# Nanobody design against a Clostridium chauvoei DUF1659 domain-containing protein

Target sequence: MAATSELVKNSLKLSYLVGEKKTKTQSFKNIAESATDDQLVELSDGIEKLLAHSVETVRKEQIFKISKGI

Starting nanobody, numbered sequentially along the chain: QVQLVESGGGLVQAGGSLRLSCAASGRTDSLIATGWFRQAQGKEREFVATITSFGGITYYTNSVKGRFTISRDDATNTVYLQMNSLKPEDTAIYYCAAATLSDEFDPYDPNSYNYWGQGTQVTVSS

Predicted complex (target, then binder):
Amino acid sequence: MAATSELVKNSLKLSYLVGEKKTKTQSFKNIAESATDDQLVELSDGIEKLLAHSVETVRKEQIFKISKGI
Amino acid sequence: QVQLVESGGGLVQAGGSLRLSCAASGRTDSLIATGWFRQAQGKEREFVATITSFGGITYYTNSVKGRFTISRDDATNTVYLQMNSLKPEDTAIYYCAAATLSDEFDPYDPNSYNYWGQGTQVTVSS
């Protein structure tokens, strides 16, 4: 009898300042489960250039469904 | 301000291979992802594959995993779809699509893509 977990949401969130104390967030939905943290940093660095703002935080947001085993 | 031109479609026998090209021109430095969708006669347009402009992150629909490979060449602003082991059910018009920066990007959602090519026909005979 083994419980299982399934990744059901996988998002990358980039937060950056657009003025004093005002923060905006860029969201990438459905990030591939196989993407490494190095690849995610490369993505965020490229996006940072397009934003013309410094990215303050890079976050992964993951939600799992836990199912009971038999 | 981005133009996408597909090429490489055609008629091929089942089991054969084709390589699609999507050449991007214009303000291509604004793109965050480029990919492929396809539409078979009488069906909705469906996601095939996408690659991000940074980090090389790839996405595939399940029915093409292991058979199709998406890649990009930064020097030529061209994205390729290598299609191997082709099946009759792969017959469709293949559209290149590209996305620019927005608050939210979902690689599987055609509404996340801002620019579309005119399509290239791929026909796989049995």

All structures and effects described here are computed rather than measured, and real binding may differ.

## D29S/L101R

The model suggests that D29S/L101R raises affinity over the starting design. In CDR3, L101 packs against target Q26, I47, L50 and L51. Arginine keeps the hydrophobic contacts, as its long aliphatic stem allows, and forms a hydrogen bond with Q26. Binder position 29, in CDR1, only grazes target L50 with either residue, and binder I32 loses contact with target F28.

The new hydrogen bond is a plausible source of the gain, but neither substitution is tested alone. Both are carried forward in the running best.

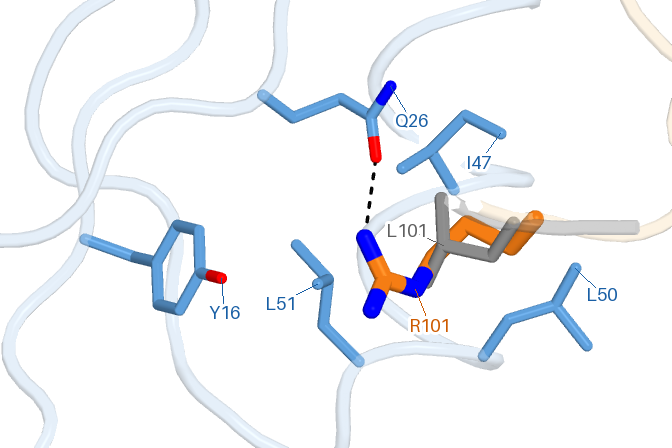
L101R beside target Y16, Q26, I47, L50 and L51, with the old side chain in gray, the new one in orange and target residues in blue. Throughout, dashed lines are the polar contacts of just the one model drawn; the text follows the consensus of the predictions, so the two can differ.

## T52F

With T52F in the binder, binding is predicted to improve. T52, in CDR2, has no consistent contact with the target, whereas phenylalanine reaches F28 on the target's strand and L43 on its helix. The ring probably fills hydrophobic space that threonine is too short to use. Binder Y59 also gains a hydrogen bond to the backbone of target A32, while binder R101 loses its packing against I47 and L50. T52F joins the running best.

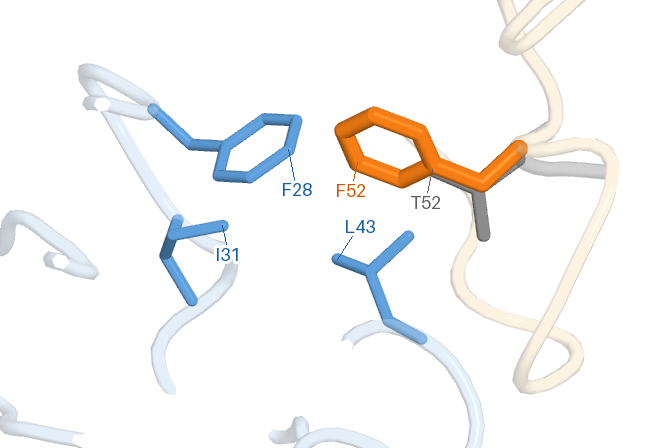
T52F with target F28, I31 and L43.

## E104T/F105E

E104T/F105E seems to hurt predicted binding badly. Both positions lie in the stretch of CDR3 that runs along the target's strand. T104 still touches target K29 but cannot form the salt bridge that E104 makes with it. E105 keeps the backbone hydrogen bonds to target S27 and K29 and still meets F28, now with a charged side chain in place of an aromatic ring. Either change could be costly, and the pair is dropped.

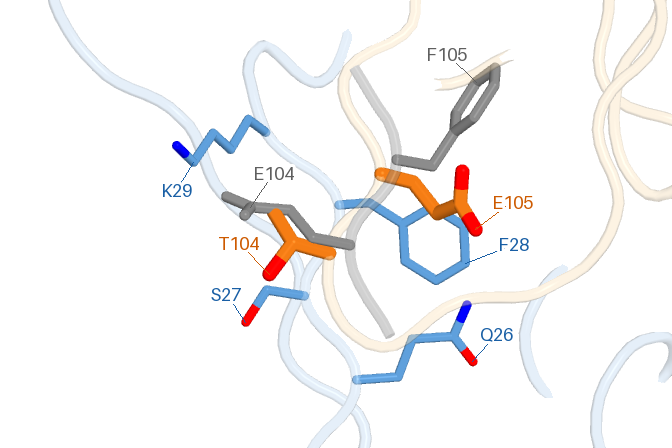
E104T/F105E with target Q26, S27, F28 and K29.

## S102Y

S102Y strongly destabilizes the modelled complex. In CDR3, S102 hydrogen bonds to target Q26 through its backbone. Tyrosine gives up that bond and packs against Q26, I47, L50 and L51. Binder R101 loses its hold on Q26 and L51, and binder Y59 its bond to target A32. The bulky ring appears to compete with R101 for the same surface, so the added packing comes at the expense of existing interactions. S102 stays.

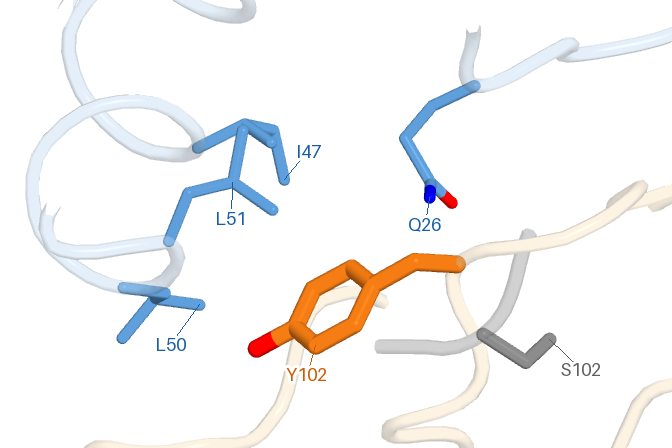
S102Y with target Q26, I47, L50 and L51.

## S29D/D106S

Predicted binding is much worse with S29D/D106S. Binder position 29 returns to aspartate and remains at the fringe of target L50. In CDR3, S106 packs on target K29 and hydrogen bonds to N30 just as D106 does, although binder Y59 loses its bond to target A32.

The contacts hardly account for so large a drop. Removing a negative charge beside target K29 may matter, but the return of binder D29 could also contribute. Neither substitution is kept.

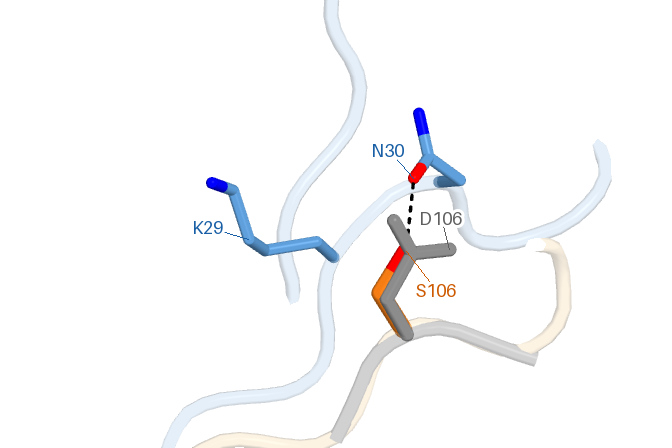
D106S with target K29 and N30.

## F54L

The model suggests that F54L leaves affinity far below the running best. F54, in CDR2, lies across the target's helix, covering L43, G46, I47 and L50. Glycine has no side chain, so G46 likely offers a flat spot that suits a broad ring. Leucine is hydrophobic too, but does not reach L50. Binder I57 also loses L43 and binder Y59 its bond to A32, and renewed contact between binder R101 and I47 does not compensate. F54 stays.

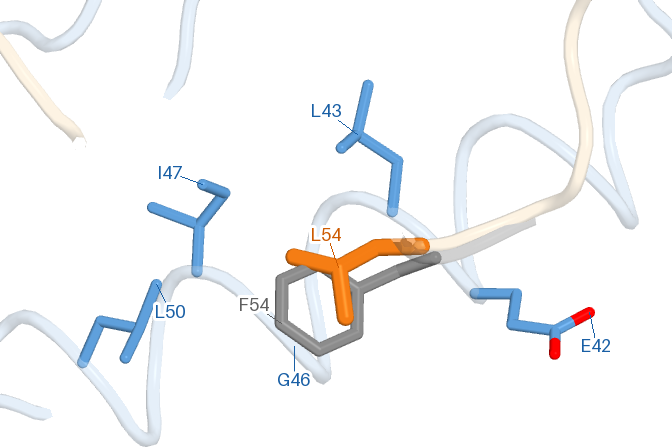
F54L with target E42, L43, G46, I47 and L50.

## F105S

If F105S is introduced, binding is expected to weaken sharply. Serine retains the backbone hydrogen bonds to target S27 and K29 and still touches F28, so the contact partners alone do not explain the loss. A small polar side chain presumably buries much less of F28 than phenylalanine does, and may support the CDR3 loop less well. This variant shows that a change at binder position 105 can be costly with E104 intact. F105 stays.

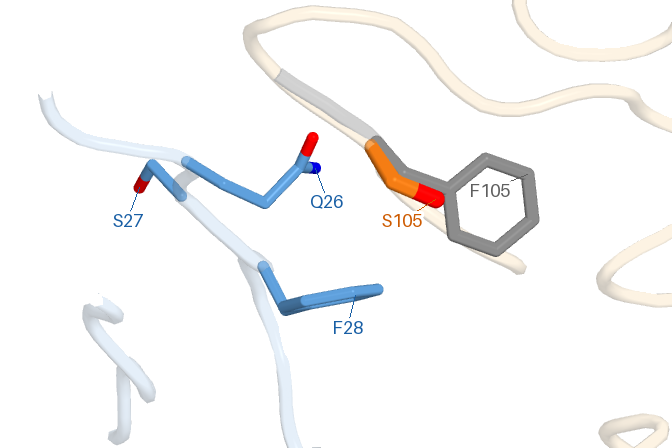
F105S with target Q26, S27 and F28.

## D106A

D106A seems very damaging to predicted binding. Binder D106 packs on target K29 and hydrogen bonds to N30, and alanine has neither a charge nor a side-chain hydrogen-bonding group. The model cannot place this variant on the target with confidence, so its contacts are unknown. Together with S29D/D106S, the result suggests that the carboxylate matters, though the mechanism is uncertain. D106 stays.

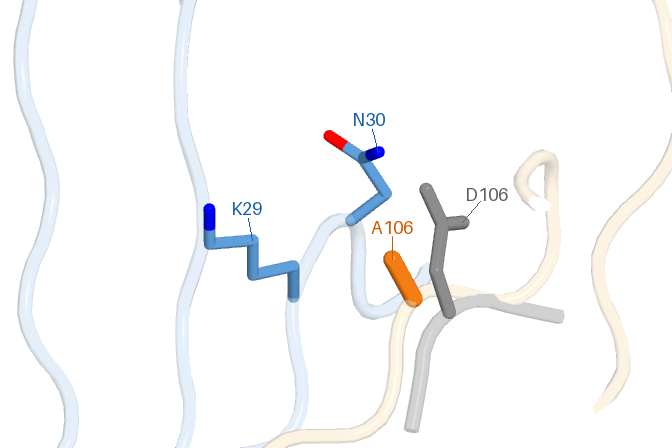
D106A with target K29 and N30.

## G56A

G56A leaves the modelled complex about as stable as before. G56, in CDR2, only brushes Q39 on the target's helix, and alanine makes a backbone hydrogen bond to it. A methyl group seems to fit here, but the added bond brings no clear benefit. The running best keeps G56.

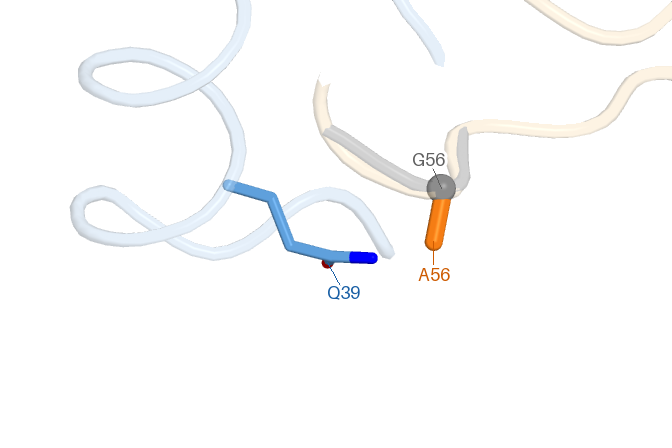
G56A with target Q39.

## Y59T

Predicted binding improves with Y59T. In CDR2, Y59 packs on I31 and A32 in the target's loop and hydrogen bonds to the A32 backbone. Threonine gives up these interactions and only skims target N30 and A32, while binder I57 gains packing against target L40.

The smaller residue may let CDR2 settle better against the helix, although the contacts do not establish this. Y59T joins the running best.

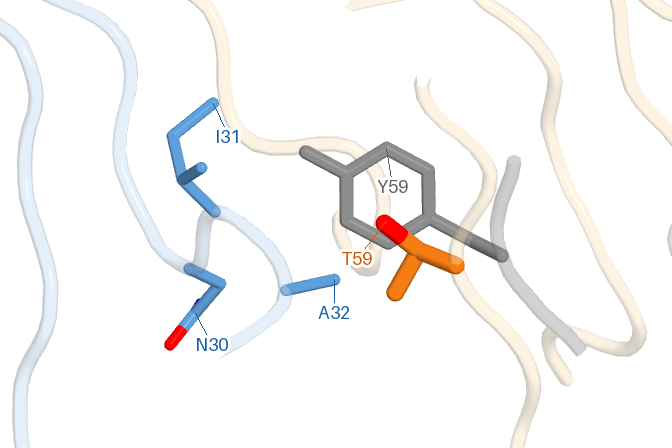
Y59T with target N30, I31 and A32.

## F54K/G56V

The model suggests that F54K/G56V lowers affinity. Of the helix residues covered by binder F54, lysine retains only target G46. V56 packs against target Q39, but its neighbor in the binder, G55, loses its backbone hydrogen bond to that residue. A flexible, charged side chain is probably a poor cover for the hydrophobic patch, though valine may share the blame. The pair is dropped.

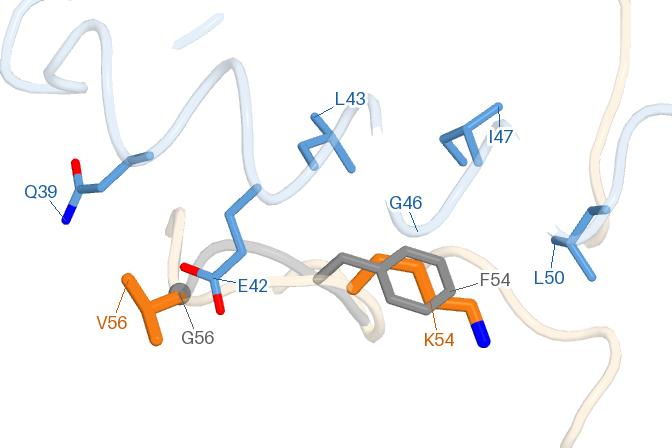
F54K/G56V with target Q39, E42, L43, G46, I47 and L50.

## F54G

With F54G in the binder, binding is predicted to weaken. Removing the side chain leaves only a faint contact with target L43, and the packing on G46, I47 and L50 disappears. Binder T59 gains a hydrogen bond to the backbone of target N30, which apparently cannot make up for uncovering the helix. F54 stays.

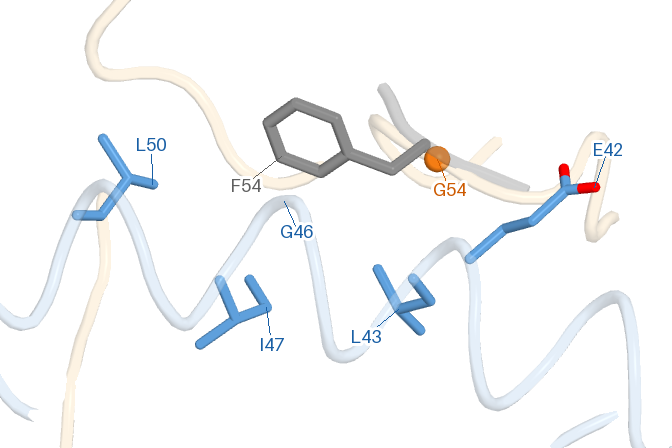
F54G with target E42, L43, G46, I47 and L50.

## S30I

S30I seems not to matter for predicted binding. Binder position 30, in CDR1, is at the edge of the interface, and isoleucine comes no more than marginally into contact with target L50, just like serine. The added hydrophobic bulk thus appears to go unused. Binder D103 loses its backbone hydrogen bond to target Q26 without an evident penalty. S30 stays.

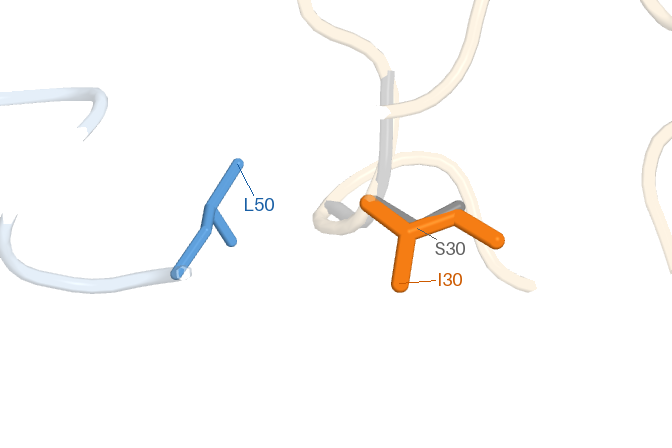
S30I with target L50.

## F105Y

F105Y leaves the stability of the modelled complex essentially unchanged. Tyrosine preserves the packing on target F28 and the backbone bonds to S27 and K29, although binder D103 again loses its bond to Q26. Set against serine and glutamate, this suggests that the aromatic ring is what counts and that an added hydroxyl is tolerated. The running best keeps F105.

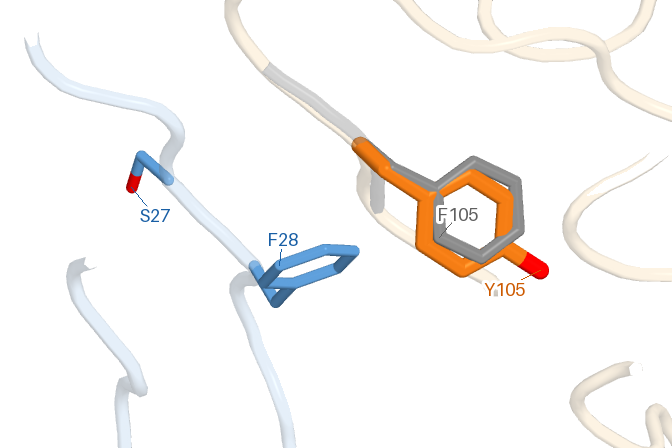
F105Y with target S27 and F28.

## S30R

Predicted binding holds steady with S30R. Like serine and isoleucine at this binder position, arginine only grazes target L50, and it finds no charged partner on the target. Such different side chains giving similar results suggests that the position contributes little. S30R is not carried forward.

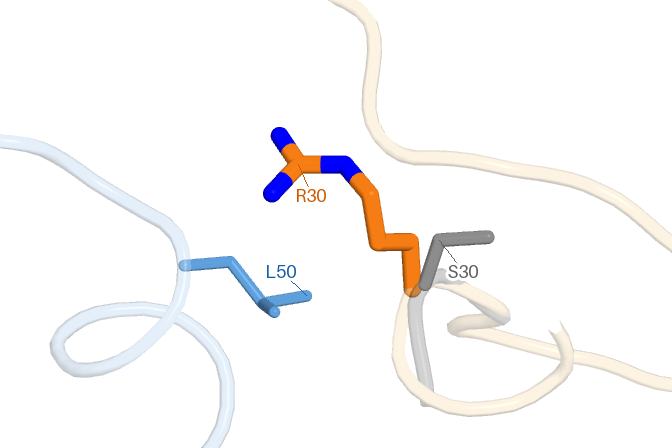
S30R with target L50.

## F54L with T59 in place

The model suggests that F54L, now made in the binder carrying Y59T, leaves affinity lower than the running best. Leucine packs on target L43 and G46 but misses both I47 and L50, while binder R101 picks up I47. The penalty is milder than in the Y59 background, yet leucine again appears too small to span the surface that the ring covers. F54 stays.

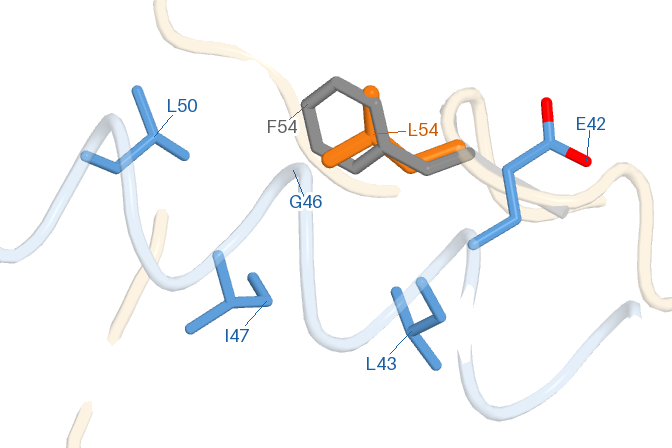
F54L in the T59 background, with target E42, L43, G46, I47 and L50.

## I57Y/S102N

If I57Y/S102N is introduced, binding is expected to weaken. In CDR2, I57 packs on target A35 and on Q39, L40 and L43 of the helix. Tyrosine leaves the helix for the loop, packing on I31, A32 and A35 and hydrogen bonding to the A32 backbone. N102 keeps serine's backbone bond to target Q26.

Binder F52 loses contact with target I31, and binder G55 its bond to Q39. Target N30 trades packing with binder P107 for packing with D106. Lost helix contact is a likely cause of the decline, but an effect of S102N cannot be excluded. The pair is dropped.

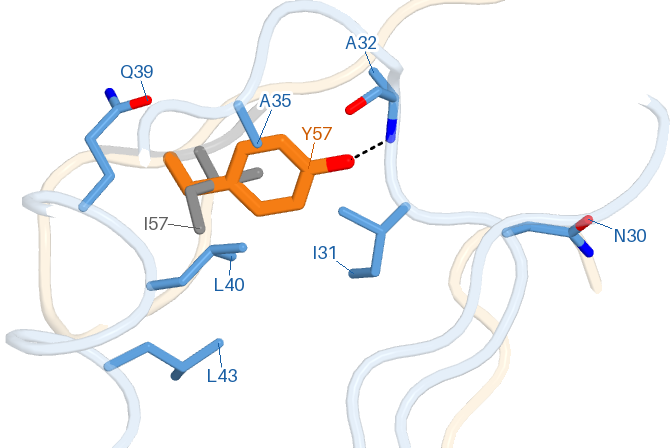
I57Y with target N30, I31, A32, A35, Q39, L40 and L43.

## D103Q/F105L

D103Q/F105L seems to hurt predicted binding. Q103 keeps the backbone pairing with target S27 but loses aspartate's backbone bond to Q26. L105 retains the bonds to S27 and K29 and packs on F28 without an aromatic ring. Binder E104 gains contact with target S27, and binder P107 loses N30.

The Q26 bond disappears harmlessly with S30I and F105Y, which makes the missing ring the likelier cause, although this variant does not separate the substitutions. Neither is kept.

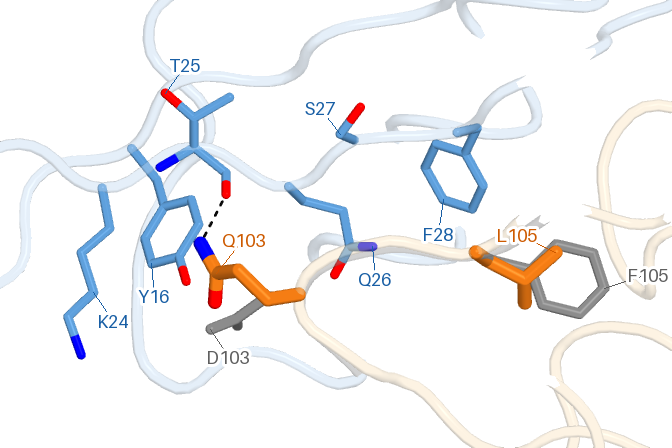
D103Q/F105L with target Y16, K24, T25, Q26, S27 and F28.

## The resulting design

The overall best carries D29S/T52F/Y59T/L101R. It is predicted to bind far better than the starting nanobody, and its interface is modelled with confidence.

Final sequence: QVQLVESGGGLVQAGGSLRLSCAASGRTSSLIATGWFRQAQGKEREFVATIFSFGGITTYTNSVKGRFTISRDDATNTVYLQMNSLKPEDTAIYYCAAATRSDEFDPYDPNSYNYWGQGTQVTVSS

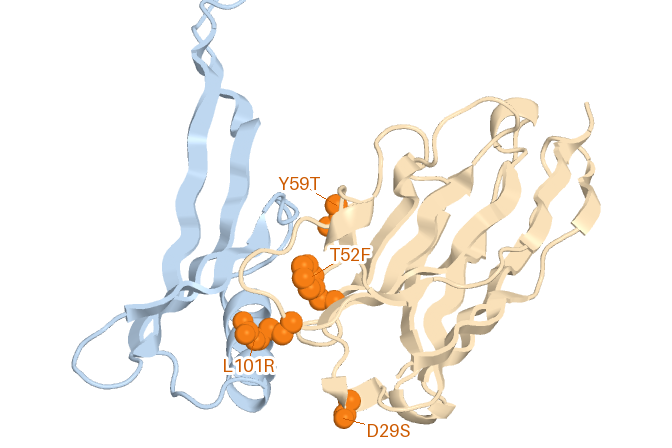
The whole final complex, with the target in pale blue, the binder in pale orange and side chains that differ from the start as orange spheres.

## What this target wants from a binder

The predictions favor a CDR2 that covers the target's hydrophobic helix face. Binder F54 spans L43, G46, I47 and L50, binder F52 bridges F28, I31 and L43, and binder I57 packs on A35, Q39, L40 and L43. Beside them, threonine does better than tyrosine at binder position 59.

They also favor a CDR3 that pairs with the target's strand through the backbones of positions 103 and 105, with phenylalanine or tyrosine at 105 against target F28. The best design has acidic E104 and D106 beside target K29 and N30, and R101 with a small S102 at target Q26, although the individual contributions of E104 and R101 are not isolated.

The changes to avoid, according to the predictions, are losing the ring at binder position 54 or 105, removing the acid at 106, and crowding R101 with a bulky residue at 102. Tyrosine at 57 is also suspect. The substitutions tried at binder position 30, and alanine at 56, are tolerated but offer no predicted gain.